# Fitting a small helical binder to a monooxygenase surface

How can a small protein hold on to a surface that is part oily and part charged? That was the problem posed by a mostly helical patch on an antibiotic biosynthesis monooxygenase from Planctomycetota. Alanines, threonines, a leucine and a tyrosine lay close to an aspartate, an arginine and a lysine, and a binder had to bury nonpolar surface without stranding polar groups away from water.

The target sequence: MICLTILLTAKNEADVPRLRDLLAEAMRSSRAEPGCLRFDVYHSTAEPRRFTLVEHWADQAAVDAHRLAAAYTTIYKPQVMPLVDREGHPATLLE

The starting design, a 65-residue minibinder: SDEEFRRLFEKRFIQFLQYVRRNNFSPEQAEKAFRAFWENFIEVYEERLEREREESGGGSGSSSQ

Folding the sequences together gives this model.
């Protein structure tokens, strides 16, 4: 299982409503992908510009497939990424 | 394998076109999205080749001698 936590911070607070809609659509589409075990997006209640993504993928093939999926290539990369600073945290889930 | 990766690309490209059509992308939106798709394909392909090279023995033992 591949686990990824991503912290996104909007560069401009004015973009937060748009980012919320885009990330919610990307979340719903990603959850439907084969090999997606978890895709959750949290909007911080303490810092309005901040979103946290928690992703679980079955294997590297699922991650590769996700990076080619419509949600990634039409929403996340061209529309979300230009509006945010991104910090990715690959991890293992503690048991 | 190269064949499995090619089939993934074809499947994802068809899904990409369907998404663009369903959401009524303008030509400008479609071009931007396709550019992102192609860039990601190249990145994933190159990373896959690198992983396969590393898994097949991290360089030949003979060539490292």
């Amino acid at each position: 299982m591949i686990c990824l936590t991503i912290l996104l911070t909007a560069k401009n607070e004015a973009d937060v409503p748009r980012l919320r809609d885009l990330l919610a659509e990307a979340m719903r589409s990603s959850r439907a992908e084969p090999g997606c075990l978890r895709f959750d997006v949290y909007h911080s209640t303490a810092e309005p510009r901040r979103f946290t993504l928690v992703e679980h993928w079955a294997d590297q093939a699922a991650v590769d497939a996700h990076r080619l999926a419509a949600a990634y290539t039409t929403i996340y990369k061209p529309q979300v990424m230009p509006l945010v600073d991104r910090e990715g945290h690959p991890a293992t889930l503690l048991e | 394998s190269d064949e499995e990766f090619r089939r993934l690309f074809e499947k994802r490209f068809i899904q990409f076109l369907q998404y663009v059509r369903r959401n009524n992308f303008s030509p400008e939106q479609a071009e931007k999205a396709f550019r992102a798709f192609w860039e990601n394909f190249i990145e994933v392909y190159e990373e896959r080749l690198e992983r396969e090279r590393e898994e097949s023995g991290g360089g030949s033992g003979s060539s490292s001698q």

All structures and outcomes here were computed, with predicted complexes scored at their interface, and nothing was measured. Every mutation was made in the binder, and each mutant was compared with the baseline, the best design up to that point.

## 1. L8->M/Y19->H

Both mutations fell in the binder's first helix. The starting design had no reliable placement on the target, so neither L8 nor Y19 had known partners.

The mutant was superior by the score and became the baseline. M8 rested against target A65 and L68, while H19 met target A70 and T74 and hydrogen-bonded to the threonine. A flexible nonpolar chain and a compact polar ring plausibly suited these spots, but the credit could not be divided.

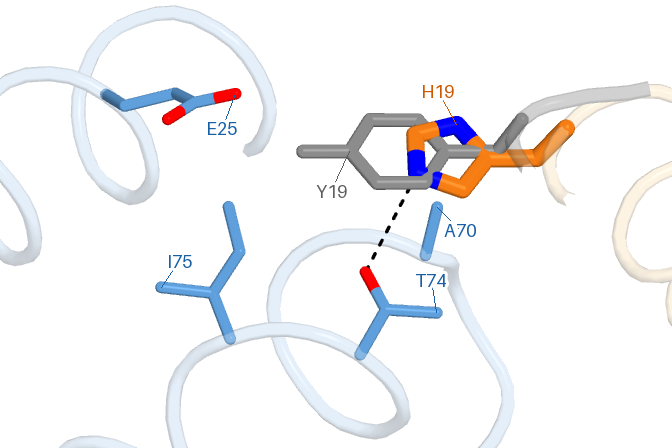
Y19->H near target E25, A70, T74 and I75, with the old side chain gray, the new one orange and target residues blue. Only one of the repeated predictions is pictured each time, with dashes for its possible hydrogen bonds; the description keeps to bonds found in a majority of the models.

## 2. E43->G/V44->R

In the binder's second helix, E43 formed a salt bridge with target R67, and V44 lay against target D64 and R67.

This pair was predicted to destabilize the complex severely, leaving no dependable binding geometry. Glycine removed a favorable charge and tends to loosen helices, while the new arginine may have repelled R67. Either could have been responsible.

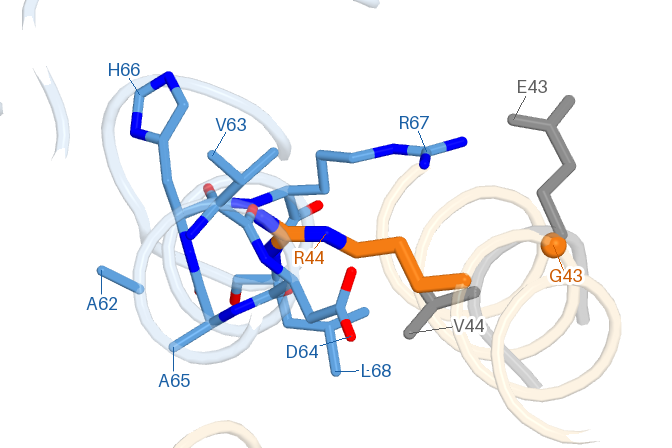
E43->G/V44->R laid onto the baseline's pose, beside target A62 through L68.

## 3. H19->L

Back in the first helix, H19 touched target A70 and T74, with a hydrogen bond to the latter.

The leucine mutant was predicted to bind much more weakly and could not be placed with confidence. Leucine is branched and cannot hydrogen-bond through its side chain, so histidine's flat shape or its polarity probably mattered in this baseline.

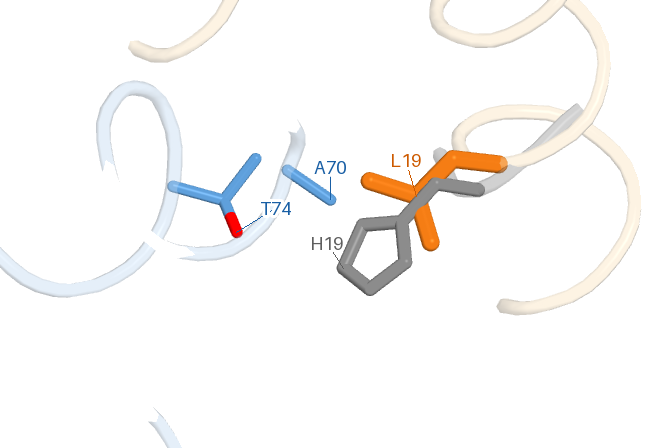
H19->L with target A70 and T74.

## 4. N40->D/E43->L

N40, in the second helix, lay against target Y72 and hydrogen-bonded to K77 and the backbone of R67. One turn along, E43 paired with the charge of R67.

By the score this mutant was far inferior, and its placement was uncertain. Aspartate lacks asparagine's hydrogen-bond donor, which a backbone carbonyl would need, and leucine cannot form a salt bridge. Both were plausible costs, though neither was tested alone.

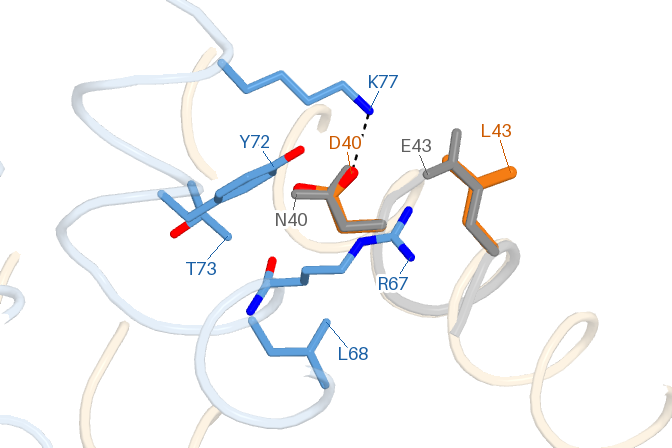
N40->D/E43->L with target R67, L68, Y72, T73 and K77.

## 5. A36->M

The methyl group of A36, on the second helix, sat against target T73 and K77.

Methionine was predicted to weaken binding, and no trustworthy arrangement emerged. The helix probably approached the target too closely here to accommodate a long side chain.

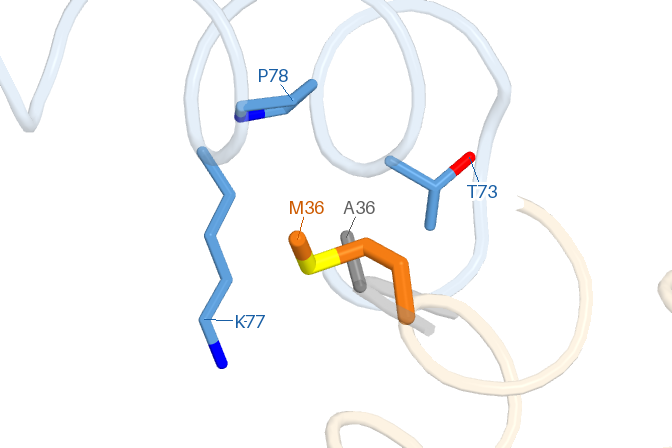
A36->M with target T73, K77 and P78.

## 6. F25->H

From the loop between the binder's helices, F25 reached target T74.

The mutation was predicted to destabilize the complex, whose geometry became unclear. Histidine kept a ring, but a smaller and more polar one that likely covered the threonine's methyl group less well.

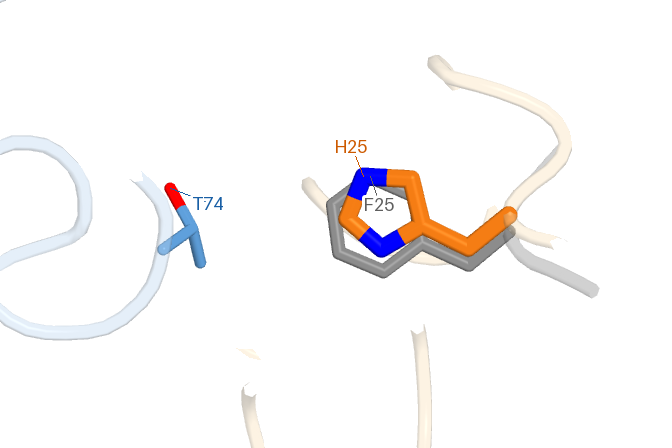
F25->H beside target T74.

## 7. E47->L

E47 had mixed surroundings on the second helix: it formed a salt bridge with target R67 but also sat near the like charge of target D64.

Predicted binding was much weaker with leucine, and the binder had no clear position. The attraction to R67 apparently outweighed any repulsion from D64, making this charged spot a poor home for a hydrocarbon.

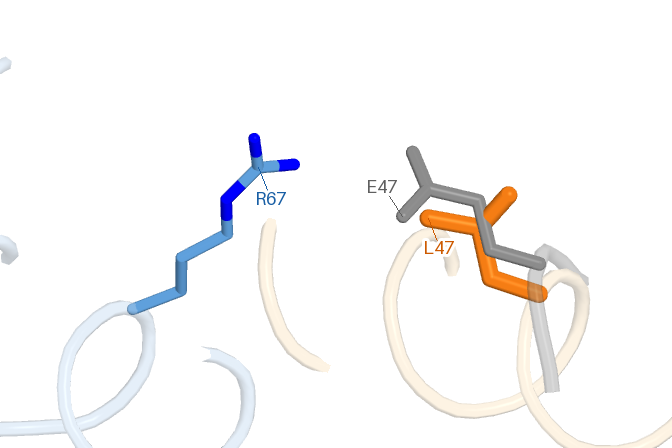
E47->L beside target R67.

## 8. F37->H

The ring of F37 extended from the second helix onto target L68 and T73.

The mutant proved inferior by the score. H37 still touched these residues and added a hydrogen bond to the L68 backbone, while binder E43 gained a salt bridge with target K77. The new polar contacts seemingly did not repay the loss of a larger hydrophobic ring against leucine.

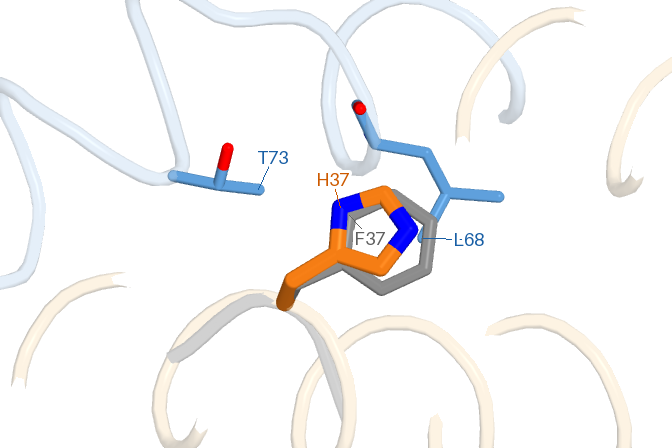
F37->H with target L68 and T73.

## 9. F41->E/E43->F

In the second helix, F41 only grazed target L68, and E43 held its salt bridge to target R67.

Together the mutations were predicted to be strongly destabilizing, with no convincing docked structure. They brought a charge toward a nonpolar leucine and took one away from an arginine. Either mismatch might have explained the result.

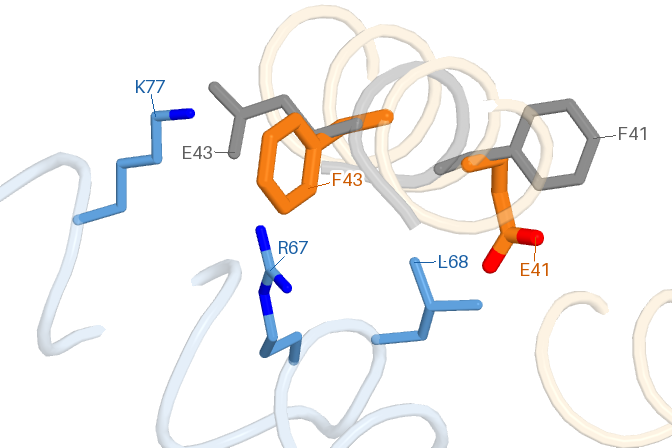
F41->E/E43->F laid onto the baseline's pose, with target R67, L68 and K77.

## 10. E39->P

E39, midway along the second helix, formed a salt bridge with target K77.

With proline, the design was predicted to bind far more weakly, and its orientation was unresolved. Proline removed the charge and also the backbone hydrogen that a helix uses for bonding, so the damage may have been structural as well as electrostatic.

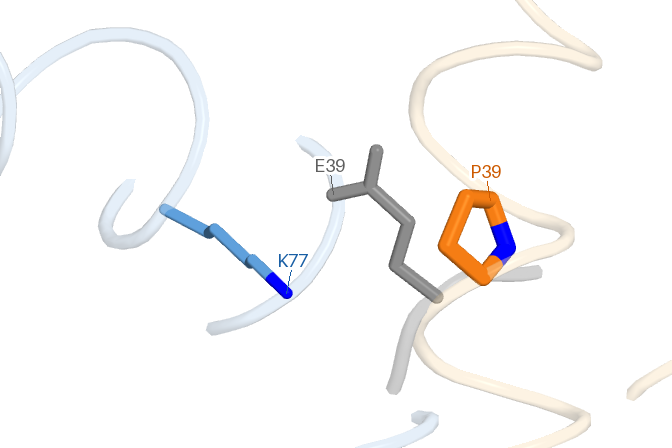
E39->P beside target K77.

## 11. R51->Q

Farther along that helix, R51 lay against target Q60 and paired with target D64.

The score marked this mutant as inferior, and Q51 kept no lasting contact with the target. Shorter and uncharged, glutamine presumably could replace neither arginine's reach nor its attraction to aspartate.

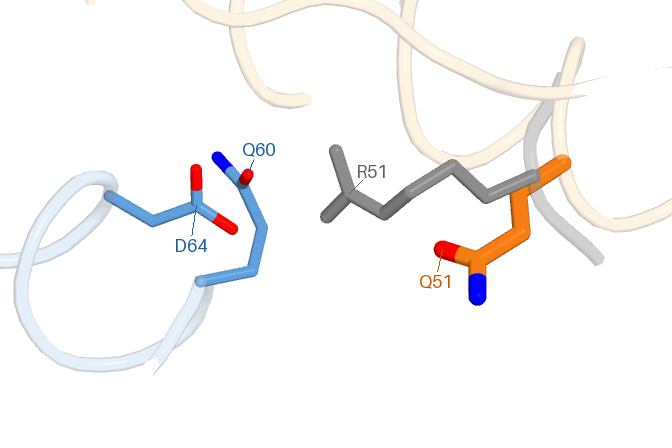
R51->Q with target Q60 and D64.

## 12. F37->R/E47->K

Both mutations put positive charge on the second helix. F37 had covered target L68 and T73, while E47 had bridged to target R67 near D64.

The complex was predicted to be greatly destabilized, and no reliable fit was found. Arginine likely suited the nonpolar patch poorly, and lysine may have repelled R67 despite the nearby aspartate. Their separate effects remained unknown.

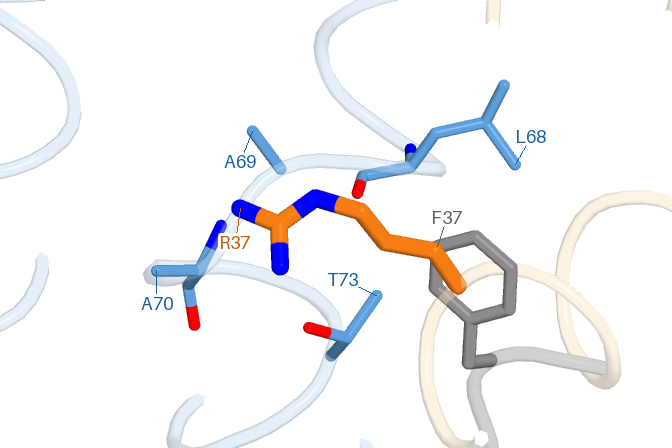
F37->R with target L68, A69, A70 and T73.

## 13. F37->N

Here the phenylalanine resting on target L68 and T73 was exchanged for a small amide.

This mutant was far inferior by the score and lacked a well-defined placement. Histidine had at least kept a ring and cost less, which suggested that position 37 needed a broad, preferably nonpolar face.

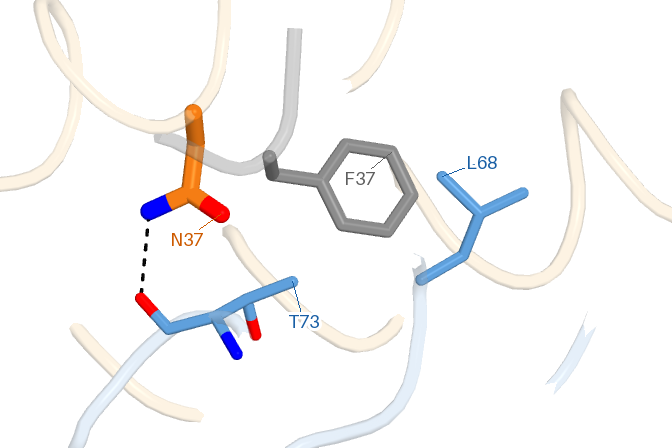
F37->N with target L68 and T73.

## 14. M8->F

M8, in the first helix, had lain against target A65 and L68 since the first mutant.

Phenylalanine was predicted to bind much more tightly, and this mutant became the baseline, retaining H19. F8 settled against target D64 and A65. Elsewhere, binder F9 reached L68 and binder R48 formed a salt bridge with D64, while F16 and H19 lost contact with target T74, including the histidine's hydrogen bond.

The rigid ring may have covered the target helix better and reseated the binder. The H19 hydrogen bond was evidently dispensable in this arrangement.

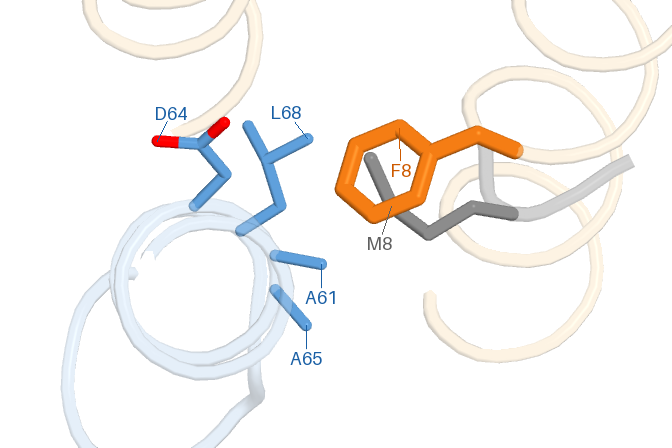
M8->F with target A61, D64, A65 and L68.

## 15. F41->A

Despite its bulk, F41 in the second helix made only glancing contact with target L68.

Alanine was predicted to stabilize the complex and joined F8 and H19 in the new baseline. A41 sat properly against L68, which binder F8 now touched too, as F9 withdrew from it. Binder N40 no longer packed against target K77, though it hydrogen-bonded to it. Removing the ring probably let the helices close more snugly around the leucine.

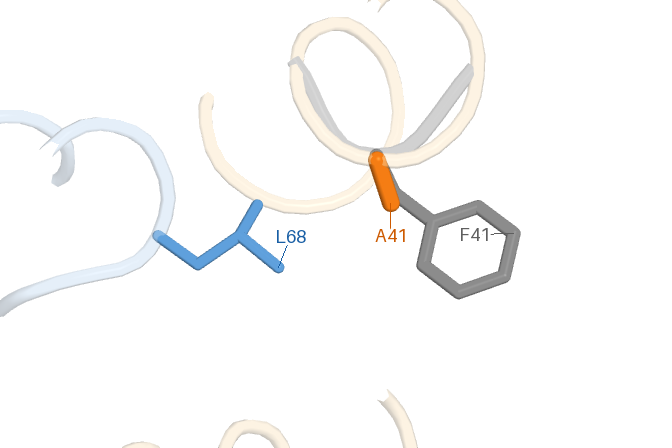
F41->A beside target L68.

## 16. A36->G

This mutation removed the methyl group with which A36, in the second helix, met target T73 and K77.

Binding was predicted to be far weaker. G36 scarcely brushed K77, and binder F16 lost T73, although N40 regained its packing on K77. Glycine likely left a gap and loosened the helix. Since methionine had also done poorly, alanine seemed to match the available space.

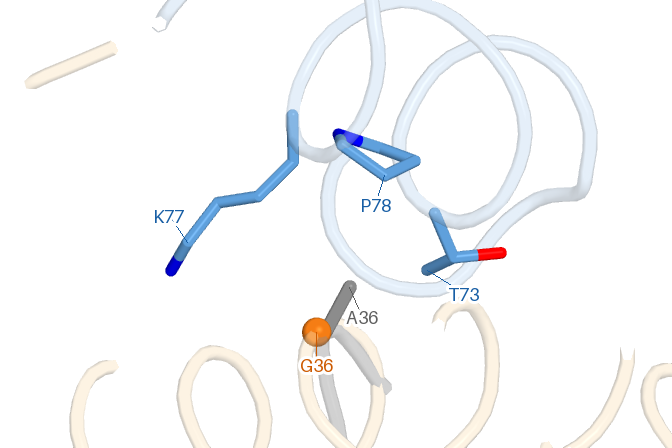
A36->G with target T73, K77 and P78.

## What the target favored

The best design was mutant 15, carrying L8->F/Y19->H/F41->A. It was far superior to the start by the score, and its interface was predicted with confidence.

Its sequence: SDEEFRRFFEKRFIQFLQHVRRNNFSPEQAEKAFRAFWENAIEVYEERLEREREESGGGSGSSSQ

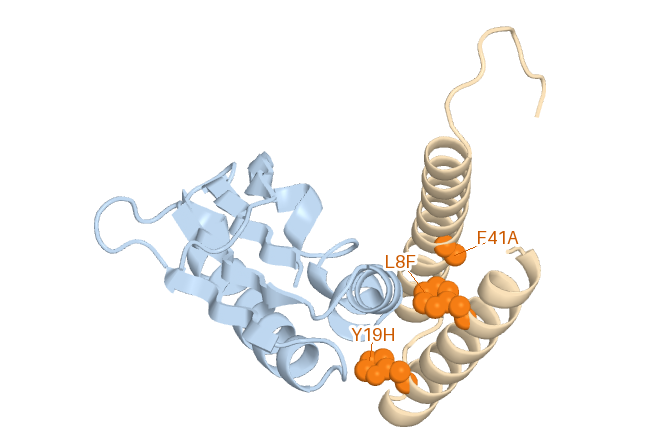
The whole final complex, with the target pale blue, the binder pale orange and side chains that differ from the start as orange spheres.

The predictions favored nonpolar side chains of carefully matched size around target A65, L68, T73 and T74. That meant phenylalanine at binder positions 8, 25 and 37, and alanine at 36 and 41. Histidine was preferred to leucine at 19, although it finally touched only target A70. Binder R12, F16 and A33 added packing but were never varied.

Around this core, the predictions favored complementary charge: binder E39 facing target K77, E43 and E47 facing R67, and R48 and R51 facing D64. Binder N40 supplied hydrogen bonds to K77 and the R67 backbone, and V44 lay against D64 and R67. Support was clearest for E47 and R51, since N40, E43 and V44 changed only in pairs, R48 was untested, and proline at 39 altered the backbone too.

The computed results argued against polar replacements for F25 and F37, bulk at 36 and 41, neutralizing E47 or R51, and proline or glycine in the contacting part of the second helix. Here, a close nonpolar fit appeared to count for more than an extra hydrogen bond.